# Substitutions in a minibinder against an Acinetobacter haemolyticus SPOR domain-containing protein

Target sequence: MVIVEAPSEASAPVSNDPAAAVAAEENPPQPHQASFILQVRSYPDPDSADARRAEIILNGLSADVVKSVENGKIWYRVVSGPYDSQDAAVAAQQTLQHSGIDSIVVKR

Starting binder sequence: SAEAMIAAAKAMLKEFEKAEKKRKYLVYIEEVDVEFSVELPEDFETGWYLFNYKDEDGDPQAFEAKIYPLSNN

Folding the sequences together gives this model.
């Protein structure tokens, strides 16, 4: 079946494609299949996180900002991914490291 | 495990229990399809949150949970 469930458009902010899993909607996701993300740093404000997200995107990688909590405070964490393998995540990590962006690989 | 994820989320959110004005929110952990209620500040920012915990082998893990207001209000 078609990979894109929602009608695709270049500028739409479709951050989670329910149908795009959609690309995988025909098959139920395999919970035992590993996925990885890169955790970049957290910021106290969303604008700073978004600037770092944009920088990662300029390196050709996907990136998003998610909220996190730490010490009774809400932070804005930059992440890249998901990646289908640890090797893919490490390769992306090396790309970011070359651009001076530190990250850690975390299983998800 | 689901228990570890629930415990991690509750521990990380526990500091918000100090707020004076609180209301009930639901925390939904997509990976294990579990939902539970918590009391968080009335102005708590809703949406998707990333939580971390260490698994049984000590390896870092992350999971996403959606936090939103209890809907039967």
């Amino acid at each position: 079946m078609v990979i894109v469930e929602a009608p695709s458009e270049a500028s739409a902010p479709v951050s989670n494609d329910p149908a795009a899993a959609v690309a995988a909607e025909e098959n139920p996701p395999q919970p035992h299949q590993a996925s990885f993300i890169l955790q970049v740093r957290s910021y106290p404000d969303p604008d700073s996180a978004d600037a770092r997200r944009a920088e990662i995107i300029l390196n050709g990688l996907s990136a998003d900002v998610v909220k996190s909590v730490e010490n009774g405070k809400i932070w804005y964490r930059v992440v890249s991914g998901p990646y289908d393998s640890q090797d893919a995540a490490v390769a992306a990590q090396q790309t970011l490291q070359h651009s001076g962006i530190d990250s850690i690989v975390v299983k998800r | 495990s689901a228990e570890a994820m629930i415990a991690a989320a509750k521990a990380m959110l526990k500091e918000f229990e100090k707020a004076e004005k609180k209301r009930k929110y639901l925390v939904y952990i997509e990976e294990v399809d579990v939902e539970f209620s918590v009391e968080l500040p009335e102005d708590f920012e809703t949406g998707w949150y990333l939580f971390n915990y260490k698994d049984e082998d000590g390896d870092p893990q992350a999971f996403e949970a959606k936090i939103y207001p209890l809907s039967n209000n």

The site lies mainly on the target's strands. In the 73-residue starting binder, helix 1 rests on target Val69 and residues 71–74, and the loop carrying Phe44 and Glu45 meets target Ile74, Lys67 and Tyr76. Binder strands 3 and 4 form backbone hydrogen bonds with target Lys67 and Lys107, respectively.

All structures and binding outcomes here come from computation, not experiment. Each candidate is made from, and compared with, the best binder so far, called the working design.

## 1. p.Leu50Glu

Following p.Leu50Glu, the binder is predicted to bind about as strongly as before. In strand 3, glutamate replaces packing against target Gln39 with a hydrogen bond and adds a salt bridge to target Arg77. The target's Val66 contact and Lys67 backbone bond persist. The cost of desolvating a charge may offset the new bonds, and Leu50 stays.

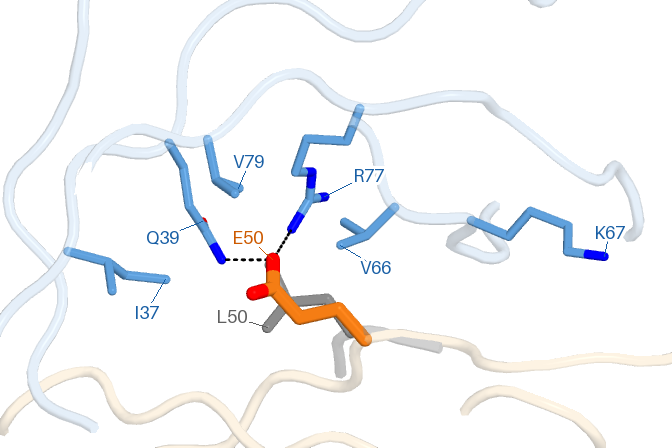
Binder p.Leu50Glu near target Gln39, Val66, Lys67 and Arg77, with the old side chain gray, the new one orange and target residues blue. In every panel, a dashed line is a polar contact in that particular model; a bond that most other predictions lack is treated as absent in the text.

## 2. p.Phe16Val/p.Phe44Tyr

If p.Phe16Val/p.Phe44Tyr is introduced, binding is expected to weaken. Phe16 in helix 1 covers target Val69, Gly72, Lys73 and Ile74, whereas valine reaches only Gly72. In the loop, Tyr44 still lies against target Ile74. Lost helix packing is the likelier cause, although neither substitution is tested alone. Both are discarded.

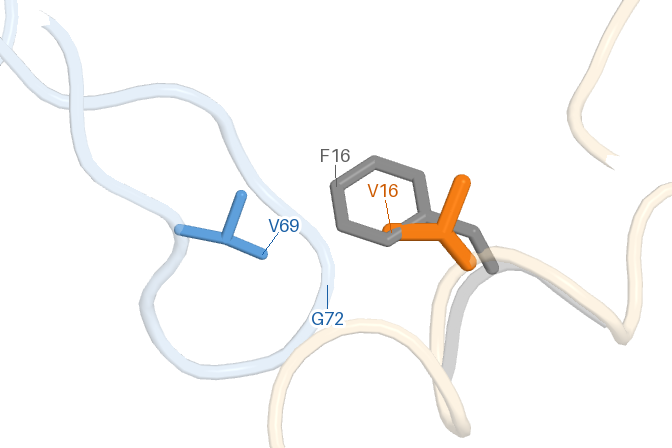
Binder p.Phe16Val beside target Val69 and Gly72, with the old binder laid onto the new pose.

## 3. p.Met12Phe/p.Glu45Lys

For p.Met12Phe/p.Glu45Lys, predicted affinity is roughly level. Phe12 takes over methionine's contact with target Val69. Lys45 gives up the salt bridge to target Lys67 and the hydrogen bond to target Tyr76, but lies against Lys67 and Ile74. The pose shifts, and binder Leu13 leaves Val69. The charge reversal appears tolerated, but the pair is not kept.

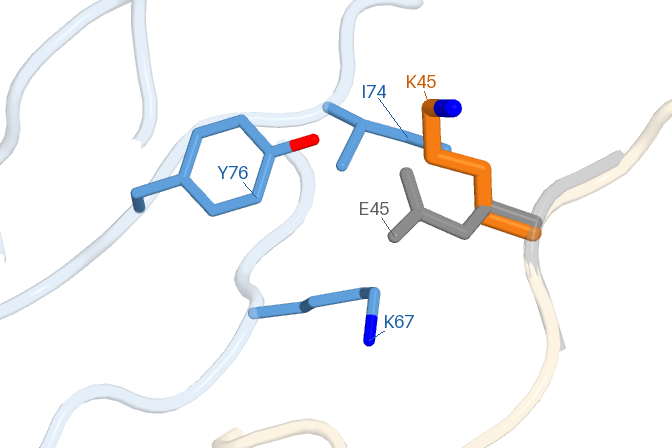
Binder p.Glu45Lys with target Lys67, Ile74 and Tyr76.

## 4. p.Met12Ile/p.Thr46Tyr

When p.Met12Ile/p.Thr46Tyr is applied, modelled binding should persist largely unchanged. Ile12 still meets target Val69, and loop residue 46 only grazes target Lys67 as either threonine or tyrosine. Binder Leu13 loses target Val69 and binder Phe16 loses target Ile74, without evident cost. The starting binder remains the working design.

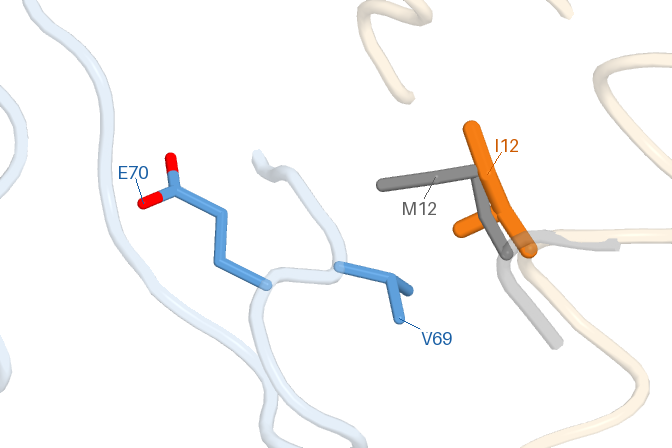
Binder p.Met12Ile next to target Val69 and Glu70.

## 5. p.Asp59Phe/p.Gln61Ser

The p.Asp59Phe/p.Gln61Ser variant shows better predicted binding. In strand 4, Asp59 has no lasting target contact, whereas phenylalanine settles against target Phe36 and Lys107. Ser61 sits more closely on Lys107 than glutamine does, and binder Pro60 gains a backbone hydrogen bond to that residue. An aromatic ring plausibly suits the neighbouring ring and lysine's hydrocarbon stem, though the substitutions share the credit. Both enter the working design.

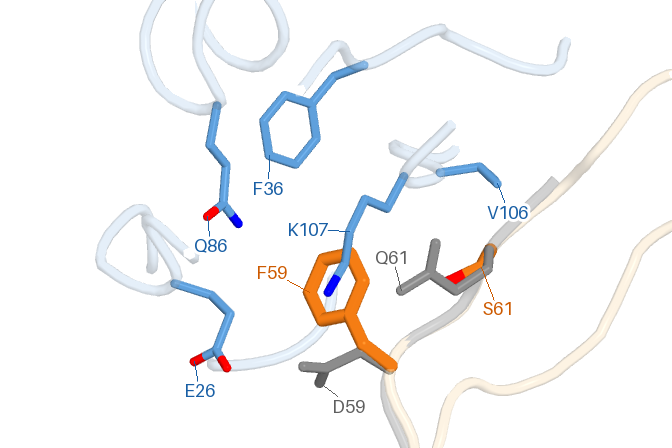
Binder p.Asp59Phe/p.Gln61Ser near target Phe36, Val106 and Lys107, with the old binder laid onto the new pose.

## 6. p.Glu45Tyr

Following p.Glu45Tyr, predicted binding is about as strong as before. Tyrosine keeps the loop against target Lys67 but drops the hydrogen bond to target Tyr76, and binder Thr46 loses its backbone bond to Lys67. These polar links seem to contribute little overall. Glu45 is retained.

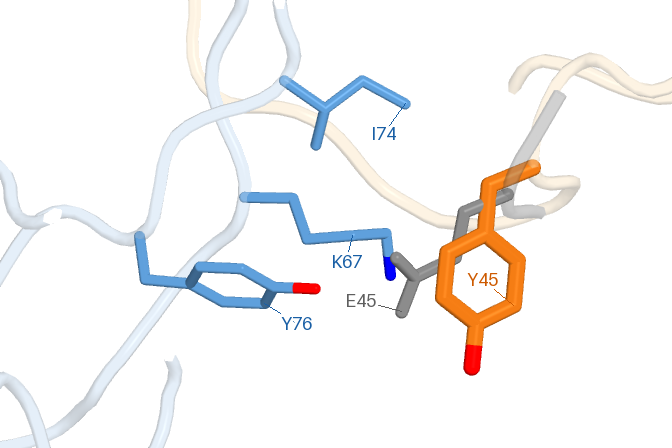
Binder p.Glu45Tyr with target Lys67, Ile74 and Tyr76.

## 7. p.Ala62Lys

If p.Ala62Lys is introduced, binding is predicted to weaken sharply. Ala62 in strand 4 bonds backbone to backbone with target Lys107. With lysine, the complex cannot be modelled reliably, so the new contacts are unknown. A long, positive side chain may crowd the paired strands or repel nearby basic residues. Alanine stays.

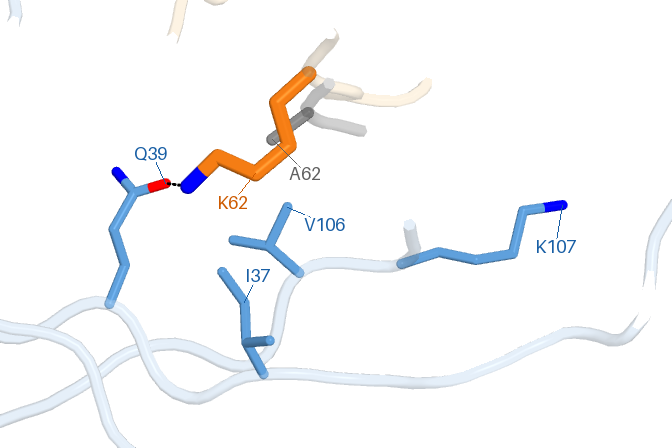
Binder p.Ala62Lys near target Ile37, Gln39, Val106 and Lys107.

## 8. p.Thr46Arg/p.Phe59Tyr/p.Pro60Leu

For p.Thr46Arg/p.Phe59Tyr/p.Pro60Leu, predicted affinity is near parity. Arg46 merely brushes target Lys67, losing threonine's backbone bond, and Tyr59 no longer holds target Phe36 and Lys107. Leu60 exchanges proline's backbone bond to Lys107 for packing on target Val106, while binder Met12 reaches target Glu70. Gains and losses may cancel, and the working design is unchanged.

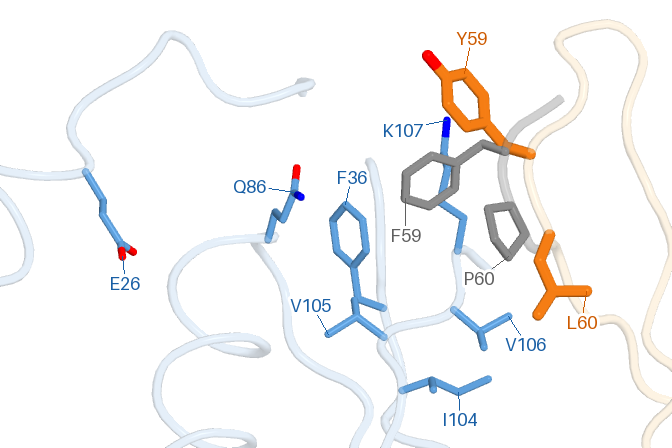
Binder p.Phe59Tyr/p.Pro60Leu near target Phe36, Val106 and Lys107.

## 9. p.Glu45Met

When p.Glu45Met is applied, computed binding should hold roughly steady. Like tyrosine, methionine rests on target Lys67, while the bond to target Tyr76 and binder Thr46's backbone bond to Lys67 disappear. This again suggests that position 45 needs no negative charge. The substitution is not adopted.

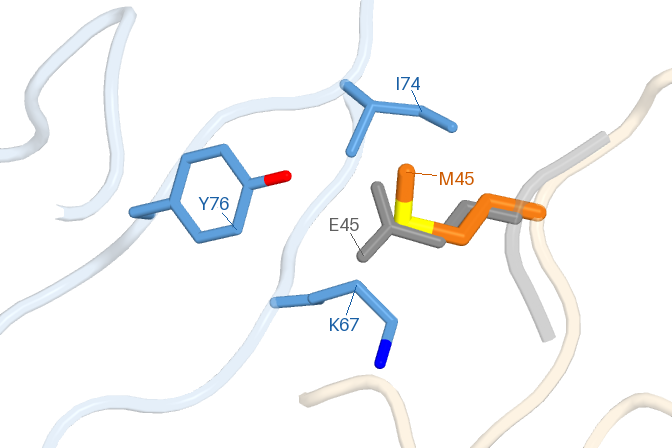
Binder p.Glu45Met with target Lys67, Ile74 and Tyr76.

## 10. p.Trp48Pro

The p.Trp48Pro variant shows stronger modelled binding. Either residue at this strand 3 position makes only glancing contact with target Lys67. The gains lie elsewhere: binder Glu31 forms a salt bridge with target Arg108, binder Leu50 packs against that arginine, and binder Met12 meets target Glu70. Proline restricts the backbone and may help seat the strand, an indirect effect that the contacts cannot confirm. Pro48 is carried forward.

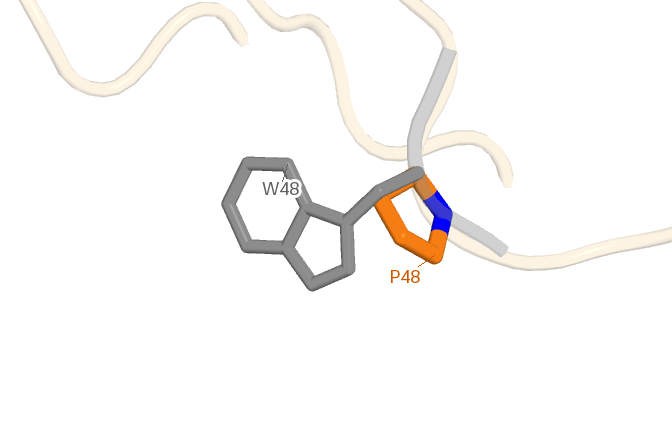
Binder p.Trp48Pro, with no target residue close enough to be drawn.

## 11. p.Phe44Lys/p.Glu45Asp

Following p.Phe44Lys/p.Glu45Asp, the binder is predicted to bind far more weakly. Phe44 here covers target Val69 and Ile74, while lysine keeps only Ile74. Asp45 preserves a salt bridge to target Lys67 but misses target Tyr76, and binder Met12, Thr46 and Leu50 also lose contacts. Since position 45 accepts other residues, placing a charge on the hydrophobic patch is the likelier problem, although aspartate's shortness may contribute. Neither is kept.

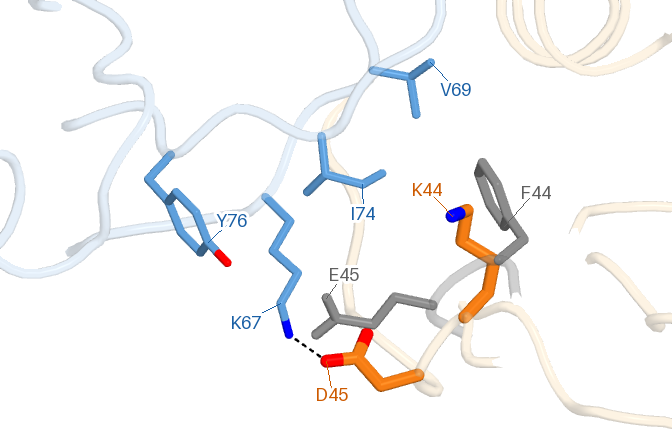
Binder p.Phe44Lys/p.Glu45Asp with target Lys67, Val69, Ile74 and Tyr76.

## 12. p.Met12Gln/p.Asn52Asp/p.Phe59Tyr

If p.Met12Gln/p.Asn52Asp/p.Phe59Tyr is introduced, binding is expected to improve. In strand 3, Asp52 trades a hydrogen bond to target Gln39 for a salt bridge with target Arg77. Gln12 largely withdraws from target Val69 and Glu70, and Tyr59 holds target Phe36 and Lys107 but not Gln86, which phenylalanine also reaches. The charge pair is a plausible source of the gain, but it is not isolated. All three join the working design.

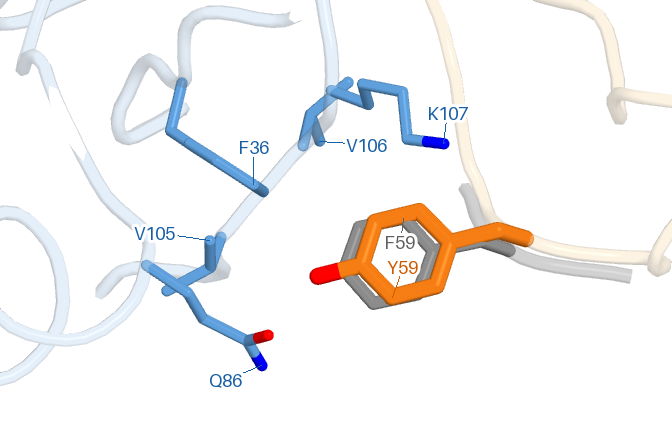
Binder p.Phe59Tyr near target Phe36, Gln86 and Lys107.

## 13. p.Phe16Tyr/p.Pro48Trp

For p.Phe16Tyr/p.Pro48Trp, predicted affinity falls. Tyr16 hydrogen-bonds to the backbone of target Gly72 and Lys73 but no longer packs against Lys73 or Ile74. Trp48 remains peripheral to target Lys67, and binder Phe51 leaves target Val69. Because this pair also undoes the favorable proline, the loss cannot be assigned to the new hydroxyl. Phe16 and Pro48 remain.

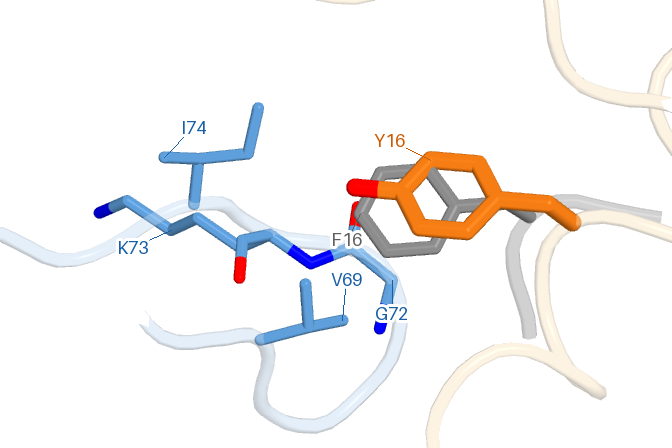
Binder p.Phe16Tyr with target Val69, Gly72, Lys73 and Ile74.

## 14. p.Tyr49His/p.Glu64Arg

When p.Tyr49His/p.Glu64Arg is applied, modelled binding should weaken greatly. Tyr49 in strand 3 spans target Lys67, Ser68, Val69 and Ile74, and Glu64 in strand 4 pairs with target Arg108. No dependable binding arrangement emerges for the variant. Histidine offers less hydrophobic surface and arginine would face a like charge, so either could be responsible. Both are discarded.

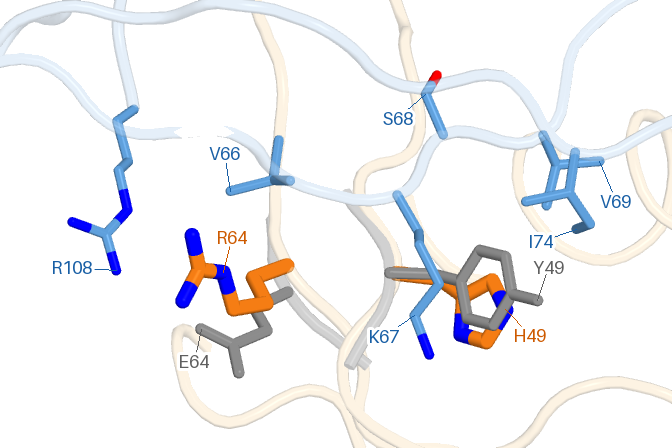
Binder p.Tyr49His/p.Glu64Arg near target Lys67, Ser68, Val69, Ile74 and Arg108.

## 15. p.Ala4Met/p.Glu15Asp/p.Tyr59Phe

The p.Ala4Met/p.Glu15Asp/p.Tyr59Phe variant shows essentially unchanged predicted binding. In helix 1, residue 4 makes no consistent target contact in either form, and Asp15 keeps glutamate's contact with target Asn71. Phe59 meets target Phe36 and Lys107 as tyrosine does, suggesting that the hydroxyl matters little. The working design stands.

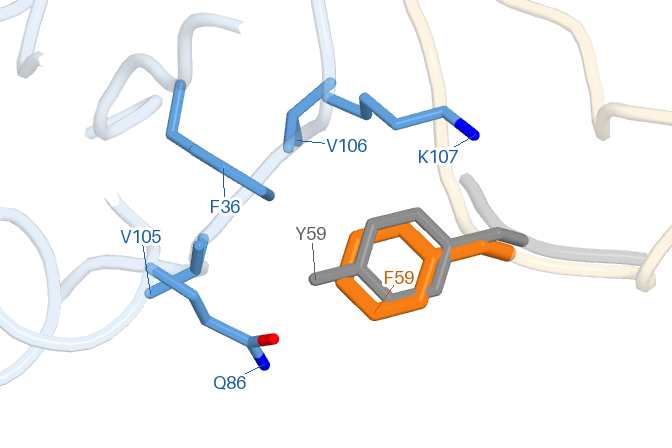
Binder p.Tyr59Phe near target Phe36 and Lys107.

## 16. p.Phe16Met/p.Tyr59Lys/p.Glu64Ile

Following p.Phe16Met/p.Tyr59Lys/p.Glu64Ile, predicted binding is much weaker. Met16 keeps target Val69 and Gly72 but loses Lys73 and Ile74. Lys59 falls away from target Phe36 and Lys107, and Ile64 cannot form the salt bridge to target Arg108. Binder Asp55 also loses its salt bridge to Lys107. Scattered new contacts do not appear to compensate, and the individual costs are inseparable. None is adopted.

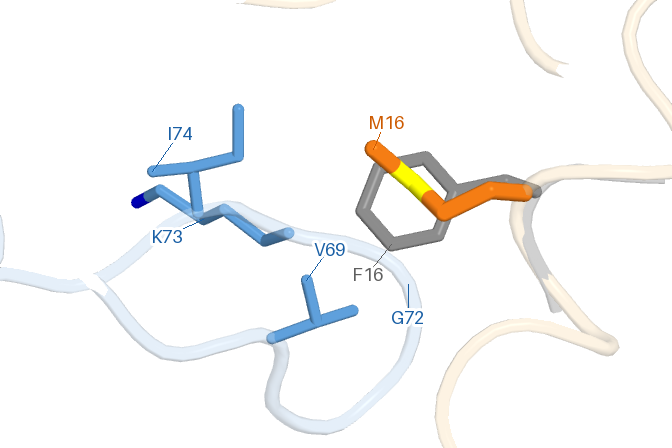
Binder p.Phe16Met with target Val69, Gly72, Lys73 and Ile74.

## Resulting design

Candidate 12 is the best overall, differing from the start by p.Met12Gln/p.Trp48Pro/p.Asn52Asp/p.Asp59Tyr/p.Gln61Ser. It is predicted to bind far better than the starting binder, with a confidently modelled interface.

Final binder sequence: SAEAMIAAAKAQLKEFEKAEKKRKYLVYIEEVDVEFSVELPEDFETGPYLFDYKDEDGYPSAFEAKIYPLSNN

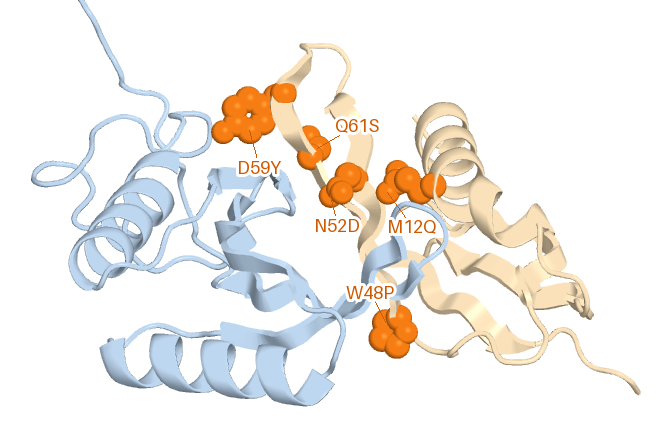
The whole final complex, with the target pale blue, the binder pale orange and side chains that differ from the start as orange spheres.

## What the target asks of a binder

The predictions favor aromatic binder residues Phe16, Phe44 and Tyr49 over the target's Val69–Ile74 patch, and phenylalanine or tyrosine at binder position 59 against target Phe36 and Lys107. Backbone bonds join binder Leu50 to target Lys67, and binder Pro60 and Ala62 to target Lys107. Pro48 is preferred to tryptophan, and small residues suit positions 61 and 62.

Acidic binder residues complement the basic target surface: Asp52 with Arg77, Asp55 with Lys107 and Glu64 with Arg108. Binder positions 12 and 46 appear permissive, and position 45 accepts several long side chains.

The clearest substitution to avoid is lysine at binder position 62. The predictions also disfavor replacing Phe16, shrinking Tyr49, placing lysine at 44 or 59, and removing the acid at 64, although that evidence comes only from combined substitutions.